Nanobody mutants against a biotin carboxyl carrier protein

The target is the biotin carboxyl carrier protein of acetyl-CoA carboxylase from Alphaproteobacteria.

Target sequence: MAIIQIVPPVPGILYLSPTPGAALFKQPGDAVAAGETVALVEVMKSFLPVEAEAAGTFVRYLVDNEANVEPDQAVCEIEG

Starting nanobody (VHH), numbered sequentially along the chain: EVKLVESGGGLVQPGGSLRLSCAASGSISSLMIVGWYRQTPGKQRDLVADIIGPSRIDYGDSVKGRFTISRDNTKNTVYLQMNSLKPEDTAVYYCYGLDADDEEYWGQGTQVTVSS

Structure prediction before any mutation:
Amino acid sequence: MAIIQIVPPVPGILYLSPTPGAALFKQPGDAVAAGETVALVEVMKSFLPVEAEAAGTFVRYLVDNEANVEPDQAVCEIEG
Amino acid sequence: EVKLVESGGGLVQPGGSLRLSCAASGSISSLMIVGWYRQTPGKQRDLVADIIGPSRIDYGDSVKGRFTISRDNTKNTVYLQMNSLKPEDTAVYYCYGLDADDEEYWGQGTQVTVSS
């Protein structure tokens, strides 16, 4: 079982849910499909999906909602 | 689908106050950005205030300290409290929303006129 770290495609502000006050995109133990959105990153008030590179089981988020993130910074882990 | 409808505009004297409301059909919590823009004839729409995500708020420089934006998700409403109004604040005020798919939503606008 390999741990896969997901990074944002661009630097920005990370959101862990699809809208304010909604449940998180993923909870520990959730199935994740390749290409599935697990977070949003905001750049200049535009929102881009942060997508899983591979299918697996969601382990945890590594950063808090509204954290500033960089493209080389892992934001969540998936177990493949 | 979200539809935005403004209310609360009108005529007010300089130094006065108005409170604008923006009611959303559907859920306002479905919007990542909610806010207010204003436009005078012949000019582009200018940001007045917006709320980004759960808590980040931006104000336009000319209204900072005088206007306060807020939202009430239980009432599906965004408010703009406008204090210490000046003739320069005269404009059509538009409610604005942006969802997570970058789809924009605009109200039809409400006229605010500040004049003695």
């Amino acid at each position: 079982m390999a741990i896969i770290q997901i990074v944002p495609p661009v630097p920005g502000i990370l959101y862990l849910s699809p809208t304010p006050g909604a449940a998180l995109f993923k909870q520990p133990g959730d199935a994740v499909a390749a290409g599935e959105t697990v977070a949003l990153v905001e750049v200049m008030k535009s929102f881009l999906p942060v997508e899983a590179e591979a299918a697996g089981t969601f382990v945890r988020y590594l950063v808090d909602n509204e954290a500033n993130v960089e493209p080389d910074q892992a934001v969540c882990e998936i177990e493949g | 689908e979200v539809k935005l409808v403004e209310s609360g505009g009108g005529l007010v004297q300089p130094g006065g106050s108005l409170r604008l409301s923006c009611a959303a059909s559907g859920s306002i919590s479905s919007l990542m950005i909610v806010g207010w823009y204003r436009q005078t004839p012949g000019k582009q729409r200018d940001l007045v205030a917006d709320i980004i995500g759960p808590s980040r708020i931006d104000y336009g420089d000319s209204v900072k300290g005088r206007f306060t934006i807020s939202r009430d998700n239980t009432k599906n409403t965004v408010y703009l409290q406008m204090n210490s109004l000046k003739p320069e604040d005269t404009a059509v005020y538009y409610c604005y929303g942006l969802d997570a798919d970058d789809e924009e939503y605009w109200g039809q606008g409400t006229q605010v006129t500040v004049s003695s």

Every structure and every statement about binding here comes from prediction, not measurement.

The first mutant is P54T+D99G. In the binder's CDR2, P54 rests against target Y15 and E66, while D99 in CDR3 only grazes target F47. With P54T+D99G, the binder is predicted to hold the target more firmly, and this becomes the running best. T54 stays against E66 and hydrogen-bonds to it through both side chain and backbone. G99 makes no lasting contact, and binder D102 loses a hydrogen bond to the backbone of target F47. Threonine offers a hydroxyl and a backbone NH that proline lacks, which plausibly suits an acidic partner, but the mutations arrive together and neither can be credited alone.

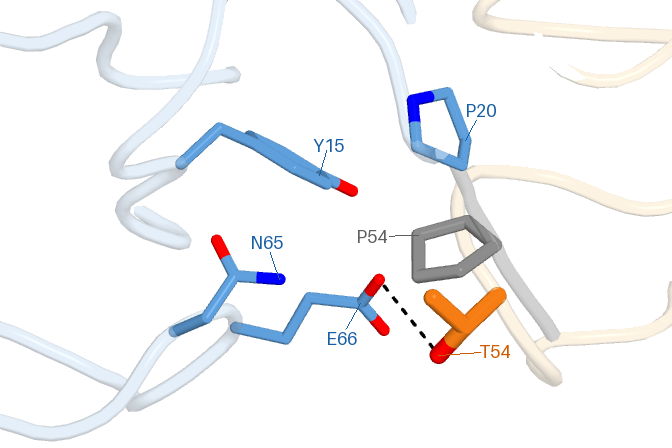
Close-up of P54T with target Y15, P20, N65 and E66, showing the old side chain in gray, the new one in orange and the target's residues in blue. Each close-up shows one of several predicted models, with close polar atoms joined by dashes; only those that persist from model to model count as bonds in the text.

I33Y changes a CDR1 isoleucine that lies against target K45 and F47. The prediction classes this mutant as strongly affinity-reducing, and it is dropped. The model cannot place the binder with confidence, so there are no new contacts to read. One possibility is that tyrosine is too bulky for the space beside K45 and F47.

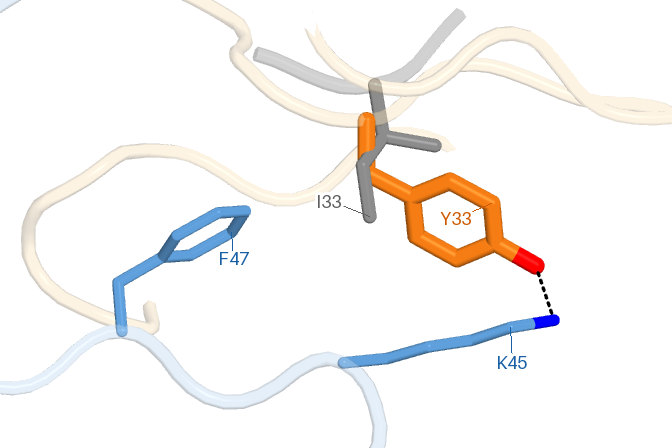
Close-up of I33Y with target K45 and F47.

L98K replaces a CDR3 leucine that, in the running best, only brushes target K45 and F47. Under L98K, the predicted affinity moves upward, and the mutation is kept. K98 lies against F47 and hydrogen-bonds to the backbone of K45. Binder D102 regains its bond to the F47 backbone and settles against target S46, while binder R56 loses contact with target I13. Lysine probably fits because its hydrocarbon stem can cover the aromatic ring while its amine reaches a backbone carbonyl, which leucine cannot bond to.

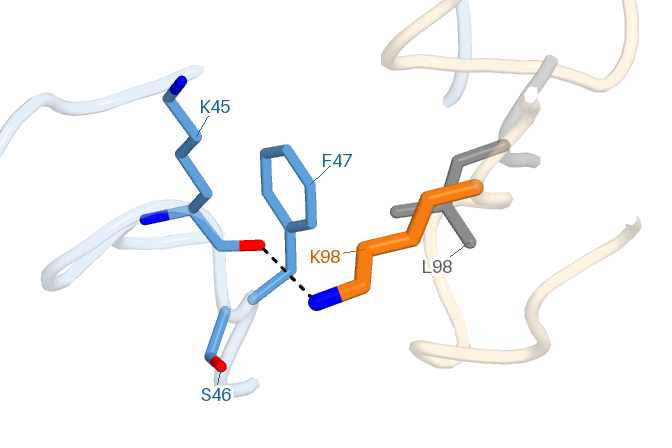
Close-up of L98K with target K45, S46 and F47.

D102N alters the CDR3 aspartate that now touches target S46 and bonds to the backbone of target F47. With D102N, the binder is expected to grip the target better, and the mutant becomes the running best. N102 keeps the backbone hydrogen bond but gives up the contact with S46, so the contacts alone do not explain the gain. A neutral amide may simply cost less to shield from water than a carboxylate.

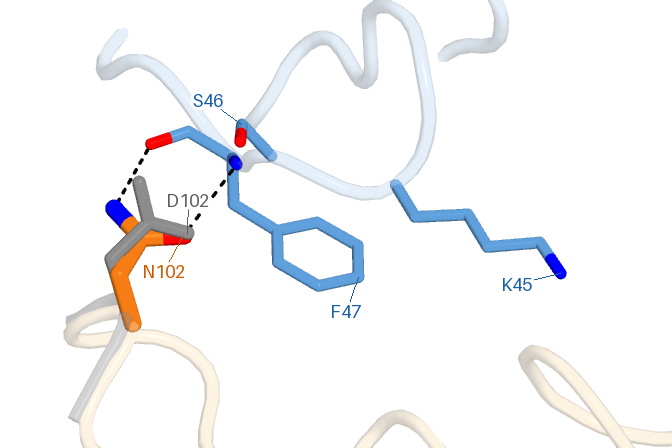
Close-up of D102N with target K45, S46 and F47.

I33Y is now made on this newer background, where binder I33 still sits against target K45 and F47. In the model, the mutant holds the target less firmly, and isoleucine stays. This time Y33 can be placed, and it touches the same residues. Binder M32 also picks up target P18, and binder I52 picks up target E42 and F47. These additions bring no benefit, and both tyrosine mutants are consistent with a site that prefers a smaller aliphatic side chain.

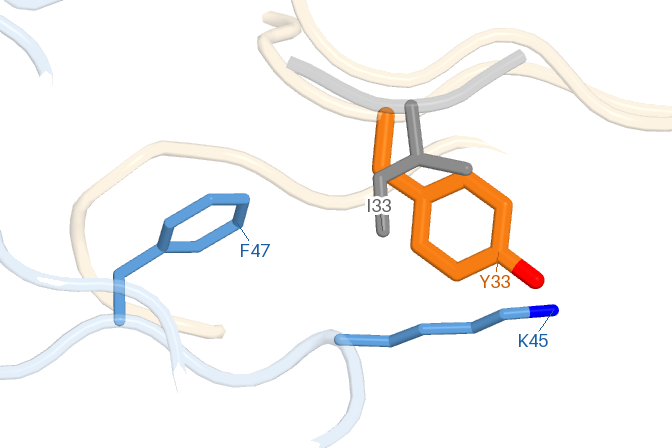
Close-up of I33Y with target K45 and F47.

M32W replaces the CDR1 methionine that contacts target Y15, T19 and F47. The computed effect is affinity-reducing, so the running best is unchanged. W32 retains those partners, extends to P18 and P20 in the target's loop, and hydrogen-bonds to the P18 backbone. The interface looks richer, and its contacts give no reason for the loss. The rigid indole may be awkward to accommodate in CDR1 as it stands.

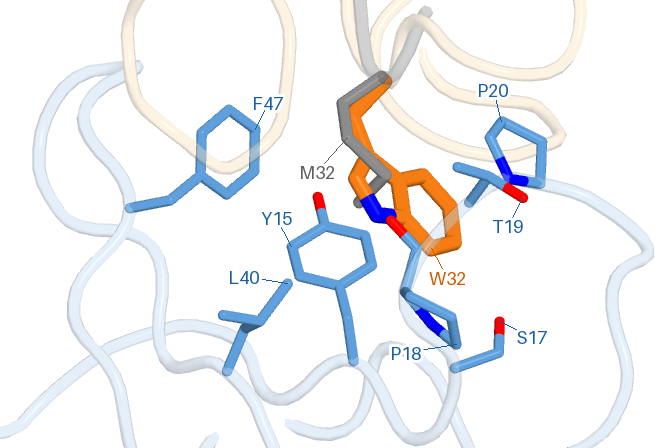
Close-up of M32W with target Y15, S17, P18, T19, P20, L40 and F47.

M32W+A100M pairs that substitution with one in CDR3. Binder M32 touches target Y15, T19 and F47, and binder A100 lies at the edge of contact with target P18, L40 and F47. Under this pair, the modelled affinity moves downward, and neither mutation is adopted. W32 makes the same contacts as in the single mutant, while M100 reaches a hydrophobic patch formed by target P18, F25 and L40. Covering that patch evidently does not offset the cost of the tryptophan here.

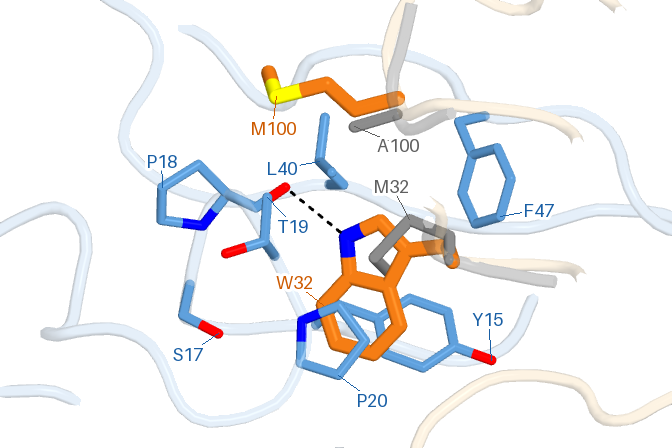
Close-up of M32W+A100M with target Y15, S17, P18, T19, P20, L40 and F47.

A100M alone changes only the binder alanine that skims target P18, L40 and F47. With A100M, the binder is predicted to grip the target about the same, and the running best stands. M100 again lies against P18, F25 and L40. The extra nonpolar burial may be roughly cancelled by the cost of ordering a flexible side chain. The neutral result also points to M32W as the source of the loss in the preceding double mutant.

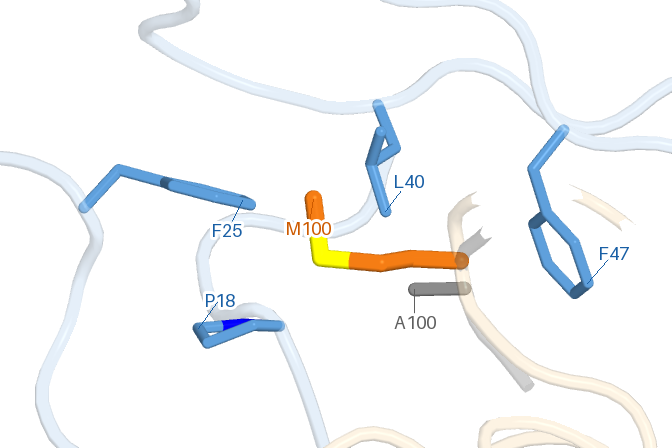
Close-up of A100M with target P18, F25, L40 and F47.

L31F+M32W changes adjacent CDR1 residues. Binder L31 makes only glancing contact with target P20, and binder M32 rests on target Y15, T19 and F47. With both mutations, the binder holds the target more firmly in the prediction, and the pair is carried forward. F31 hardly touches P20, just like the leucine. W32, however, sits differently than before: it contacts Y15, T19, P20, F47 and N65, and its hydrogen bond goes to the backbone of target S17 instead of P18. Since M32W alone loses on this same background, F31 makes the difference, perhaps by shaping CDR1 so that the indole seats better. L31F is not tested alone, so its value without W32 is unknown.

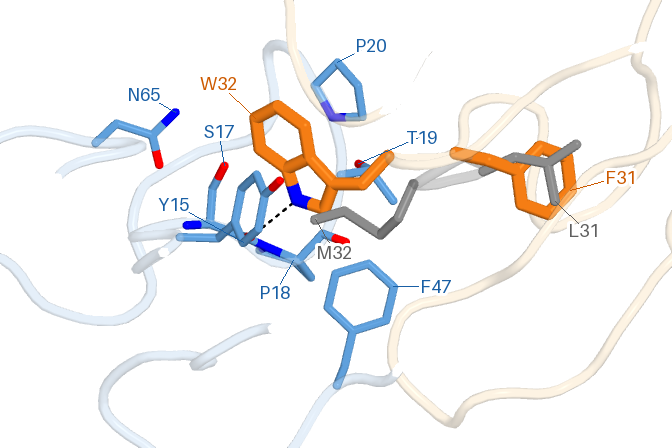
Close-up of L31F+M32W with target Y15, S17, P18, T19, P20, F47 and N65.

S30D+I33P also falls in CDR1, where S30 lightly touches target T19 and P20, and I33 lies against target K45 and F47. This mutant is classed as sharply reducing the predicted affinity, and it is discarded. D30 only grazes T19, P33 keeps K45 but loses F47, and binder W32 loses its bond to the target S17 backbone. Binder K98 and N102 gain contacts with target S46, which do not compensate. Proline could both uncover F47 and distort the backbone next to W32, although this mutant cannot separate its effect from that of the aspartate.

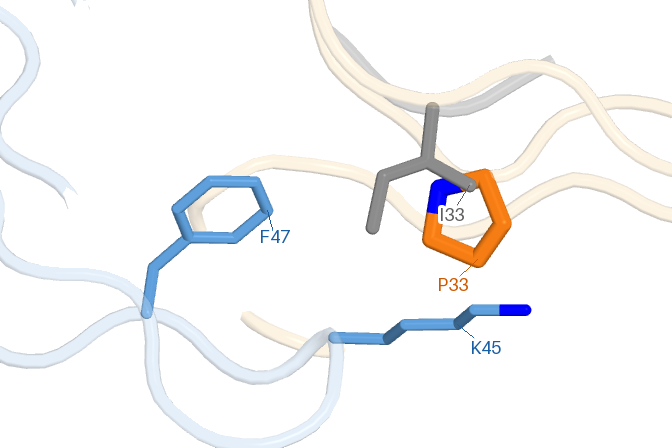
Close-up of I33P with target K45 and F47.

A100M is next made with F31 and W32 in place, and binder A100 is still only marginally in contact with target P18, L40 and F47. Under A100M, the computed affinity moves upward, giving a new running best. M100 covers P18, F25 and L40 as before. Now binder W32 also gains target P18 and binder S30 settles onto target T19, although the salt bridge from binder D58 to target K45 is lost. A likely reading is that M100 and the reseated W32 close around P18 together, which would explain why the same methionine brings no gain on the earlier background.

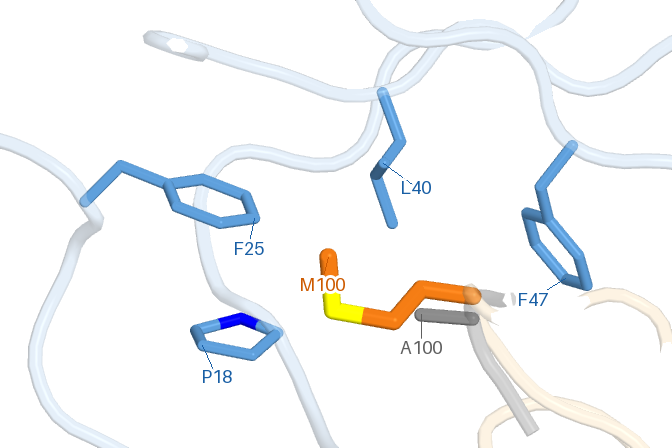
Close-up of A100M with target P18, F25, L40 and F47.

S30V+I52V changes the CDR1 serine resting on target T19 and a CDR2 isoleucine resting on target K45. With S30V+I52V, the binder is expected to grip the target about as well as before, and the pair is not taken up. V30 touches P20 instead of T19, and V52 keeps K45. The binder's D58 salt bridge returns, while binder W32 loses target P18 and binder R56 loses a hydrogen bond to target Y15. Valine appears tolerable at both positions, though opposing effects could be cancelling.

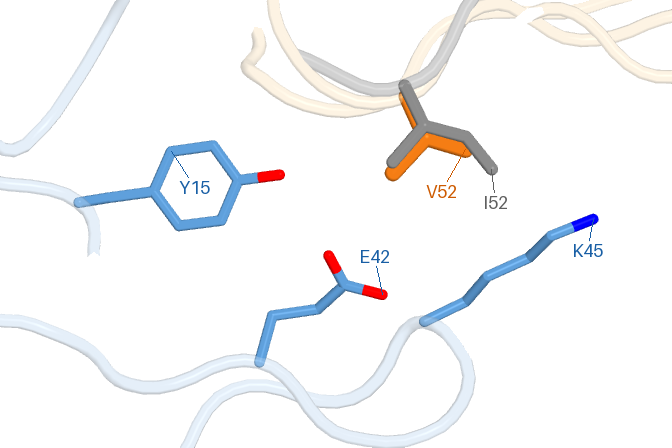
Close-up of I52V with target Y15, E42 and K45.

S30D alone puts a charge on the binder position that contacts target T19. The modelled binder holds the target less firmly, and serine is retained. D30 only brushes T19 and P20, and binder W32 loses target P18, although binder D58 again pairs with target K45. A carboxylate finds no positive partner on this threonine and proline stretch, and it may loosen the fit of CDR1. The aspartate may therefore account for part of the earlier S30D+I33P loss.

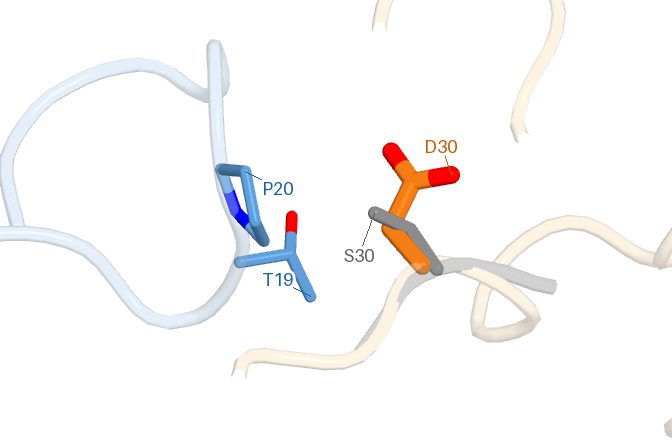
Close-up of S30D with target T19 and P20.

G53R replaces a CDR2 glycine that is just within reach of target Y15 and E66. The prediction rates the mutant as strongly affinity-reducing, and it is set aside. R53 lies against target Y15, T19, P20 and F47 and hydrogen-bonds to both the side chain and backbone of S17. This is largely the site of binder W32, which loses Y15, P18 and its S17 bond and shifts toward target L40. Binder K98 gains target F47 and the D58 salt bridge reappears, but the arginine seems to displace a better-suited residue.

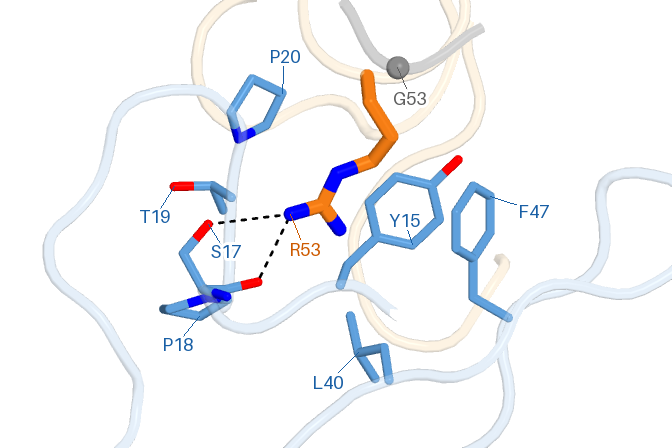
Close-up of G53R with target Y15, S17, P18, T19, P20, L40 and F47.

G99T adds a side chain to the CDR3 glycine that skims target F47. Under G99T, the predicted affinity falls steeply, and glycine stays. T99 makes no more contact than glycine does. Binder S30 loses target T19 and binder R56 loses its bond to target Y15, while the D58 salt bridge returns. These changes seem too small to explain the drop. A beta-branched residue may disfavor the backbone shape that positions binder K98 and M100 on either side.

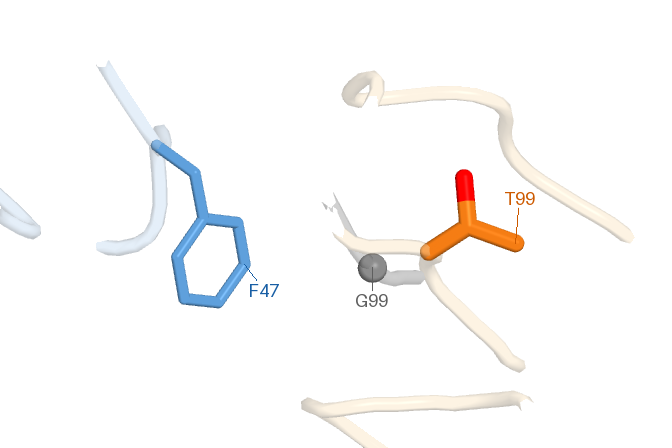
Close-up of G99T with target F47.

D50Q+N102M changes the CDR2 aspartate that forms a salt bridge with target K45 and the CDR3 asparagine that touches target F47 and bonds to its backbone. With D50Q+N102M, the binder is predicted to grip the target far worse, and the mutant is rejected. No reliable binding pose emerges. Glutamine removes the charge facing K45 and methionine removes a hydrogen-bonding amide, so either or both could be responsible.

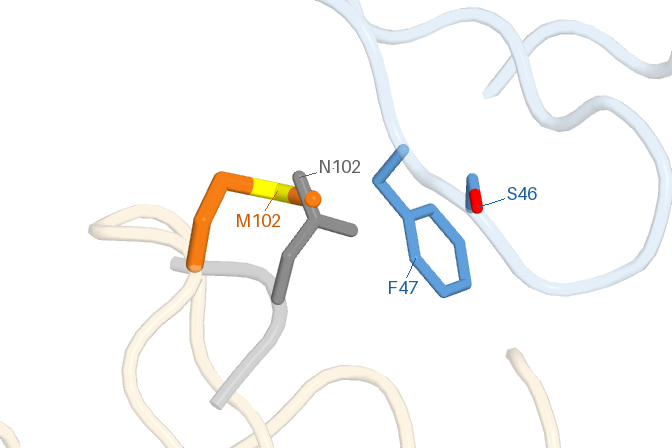
Close-up of N102M with target S46 and F47.

The best design overall carries L31F+M32W+P54T+L98K+D99G+A100M+D102N. It is predicted to bind far better than the starting nanobody, with a confidently modelled interface.

Final sequence: EVKLVESGGGLVQPGGSLRLSCAASGSISSFWIVGWYRQTPGKQRDLVADIIGTSRIDYGDSVKGRFTISRDNTKNTVYLQMNSLKPEDTAVYYCYGKGMDNEEYWGQGTQVTVSS

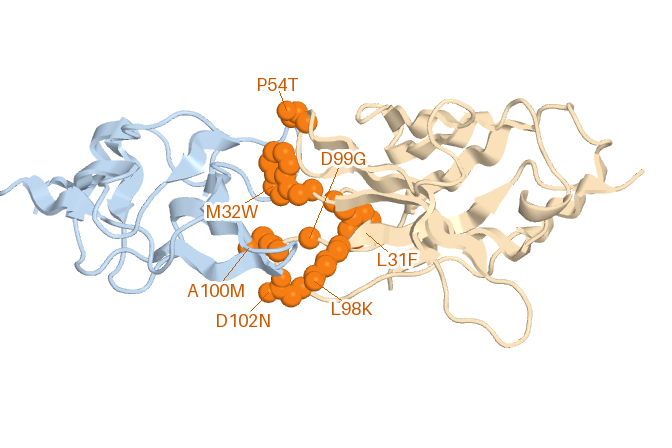
The whole final complex, with the target in pale blue, the binder in pale orange and the side chains that differ from the start as orange spheres.

The predictions favor nonpolar coverage of the target's Y15, F47 and S17 to P20 loop. Binder W32 supplies this and bonds to the S17 and P18 backbone, but helps only when accompanied by F31. With that pair present, methionine at binder position 100 adds to the fit by covering target P18, F25 and L40. Binder position 33 suits a compact aliphatic residue such as isoleucine against target K45 and F47.

Around this core, the favored design has matched polar partners. Binder D50 pairs with target K45, with I52 alongside, and binder R56 pairs with target E42 and bonds to Y15. Binder T54, introduced together with G99, bonds to target E66. Lysine at binder position 98 and neutral asparagine at 102 bond to the backbone of target K45 and F47, respectively. The salt bridge from binder D58 appears dispensable.

The predictions disfavor aspartate at binder position 30, tyrosine at 33, and replacing the glycines with arginine at 53 or threonine at 99. I33P and D50Q+N102M also look risky, though none of these is tested singly. Extra contacts alone are a poor guide on this target, where the value of a large side chain depends on its neighbors and on what it displaces.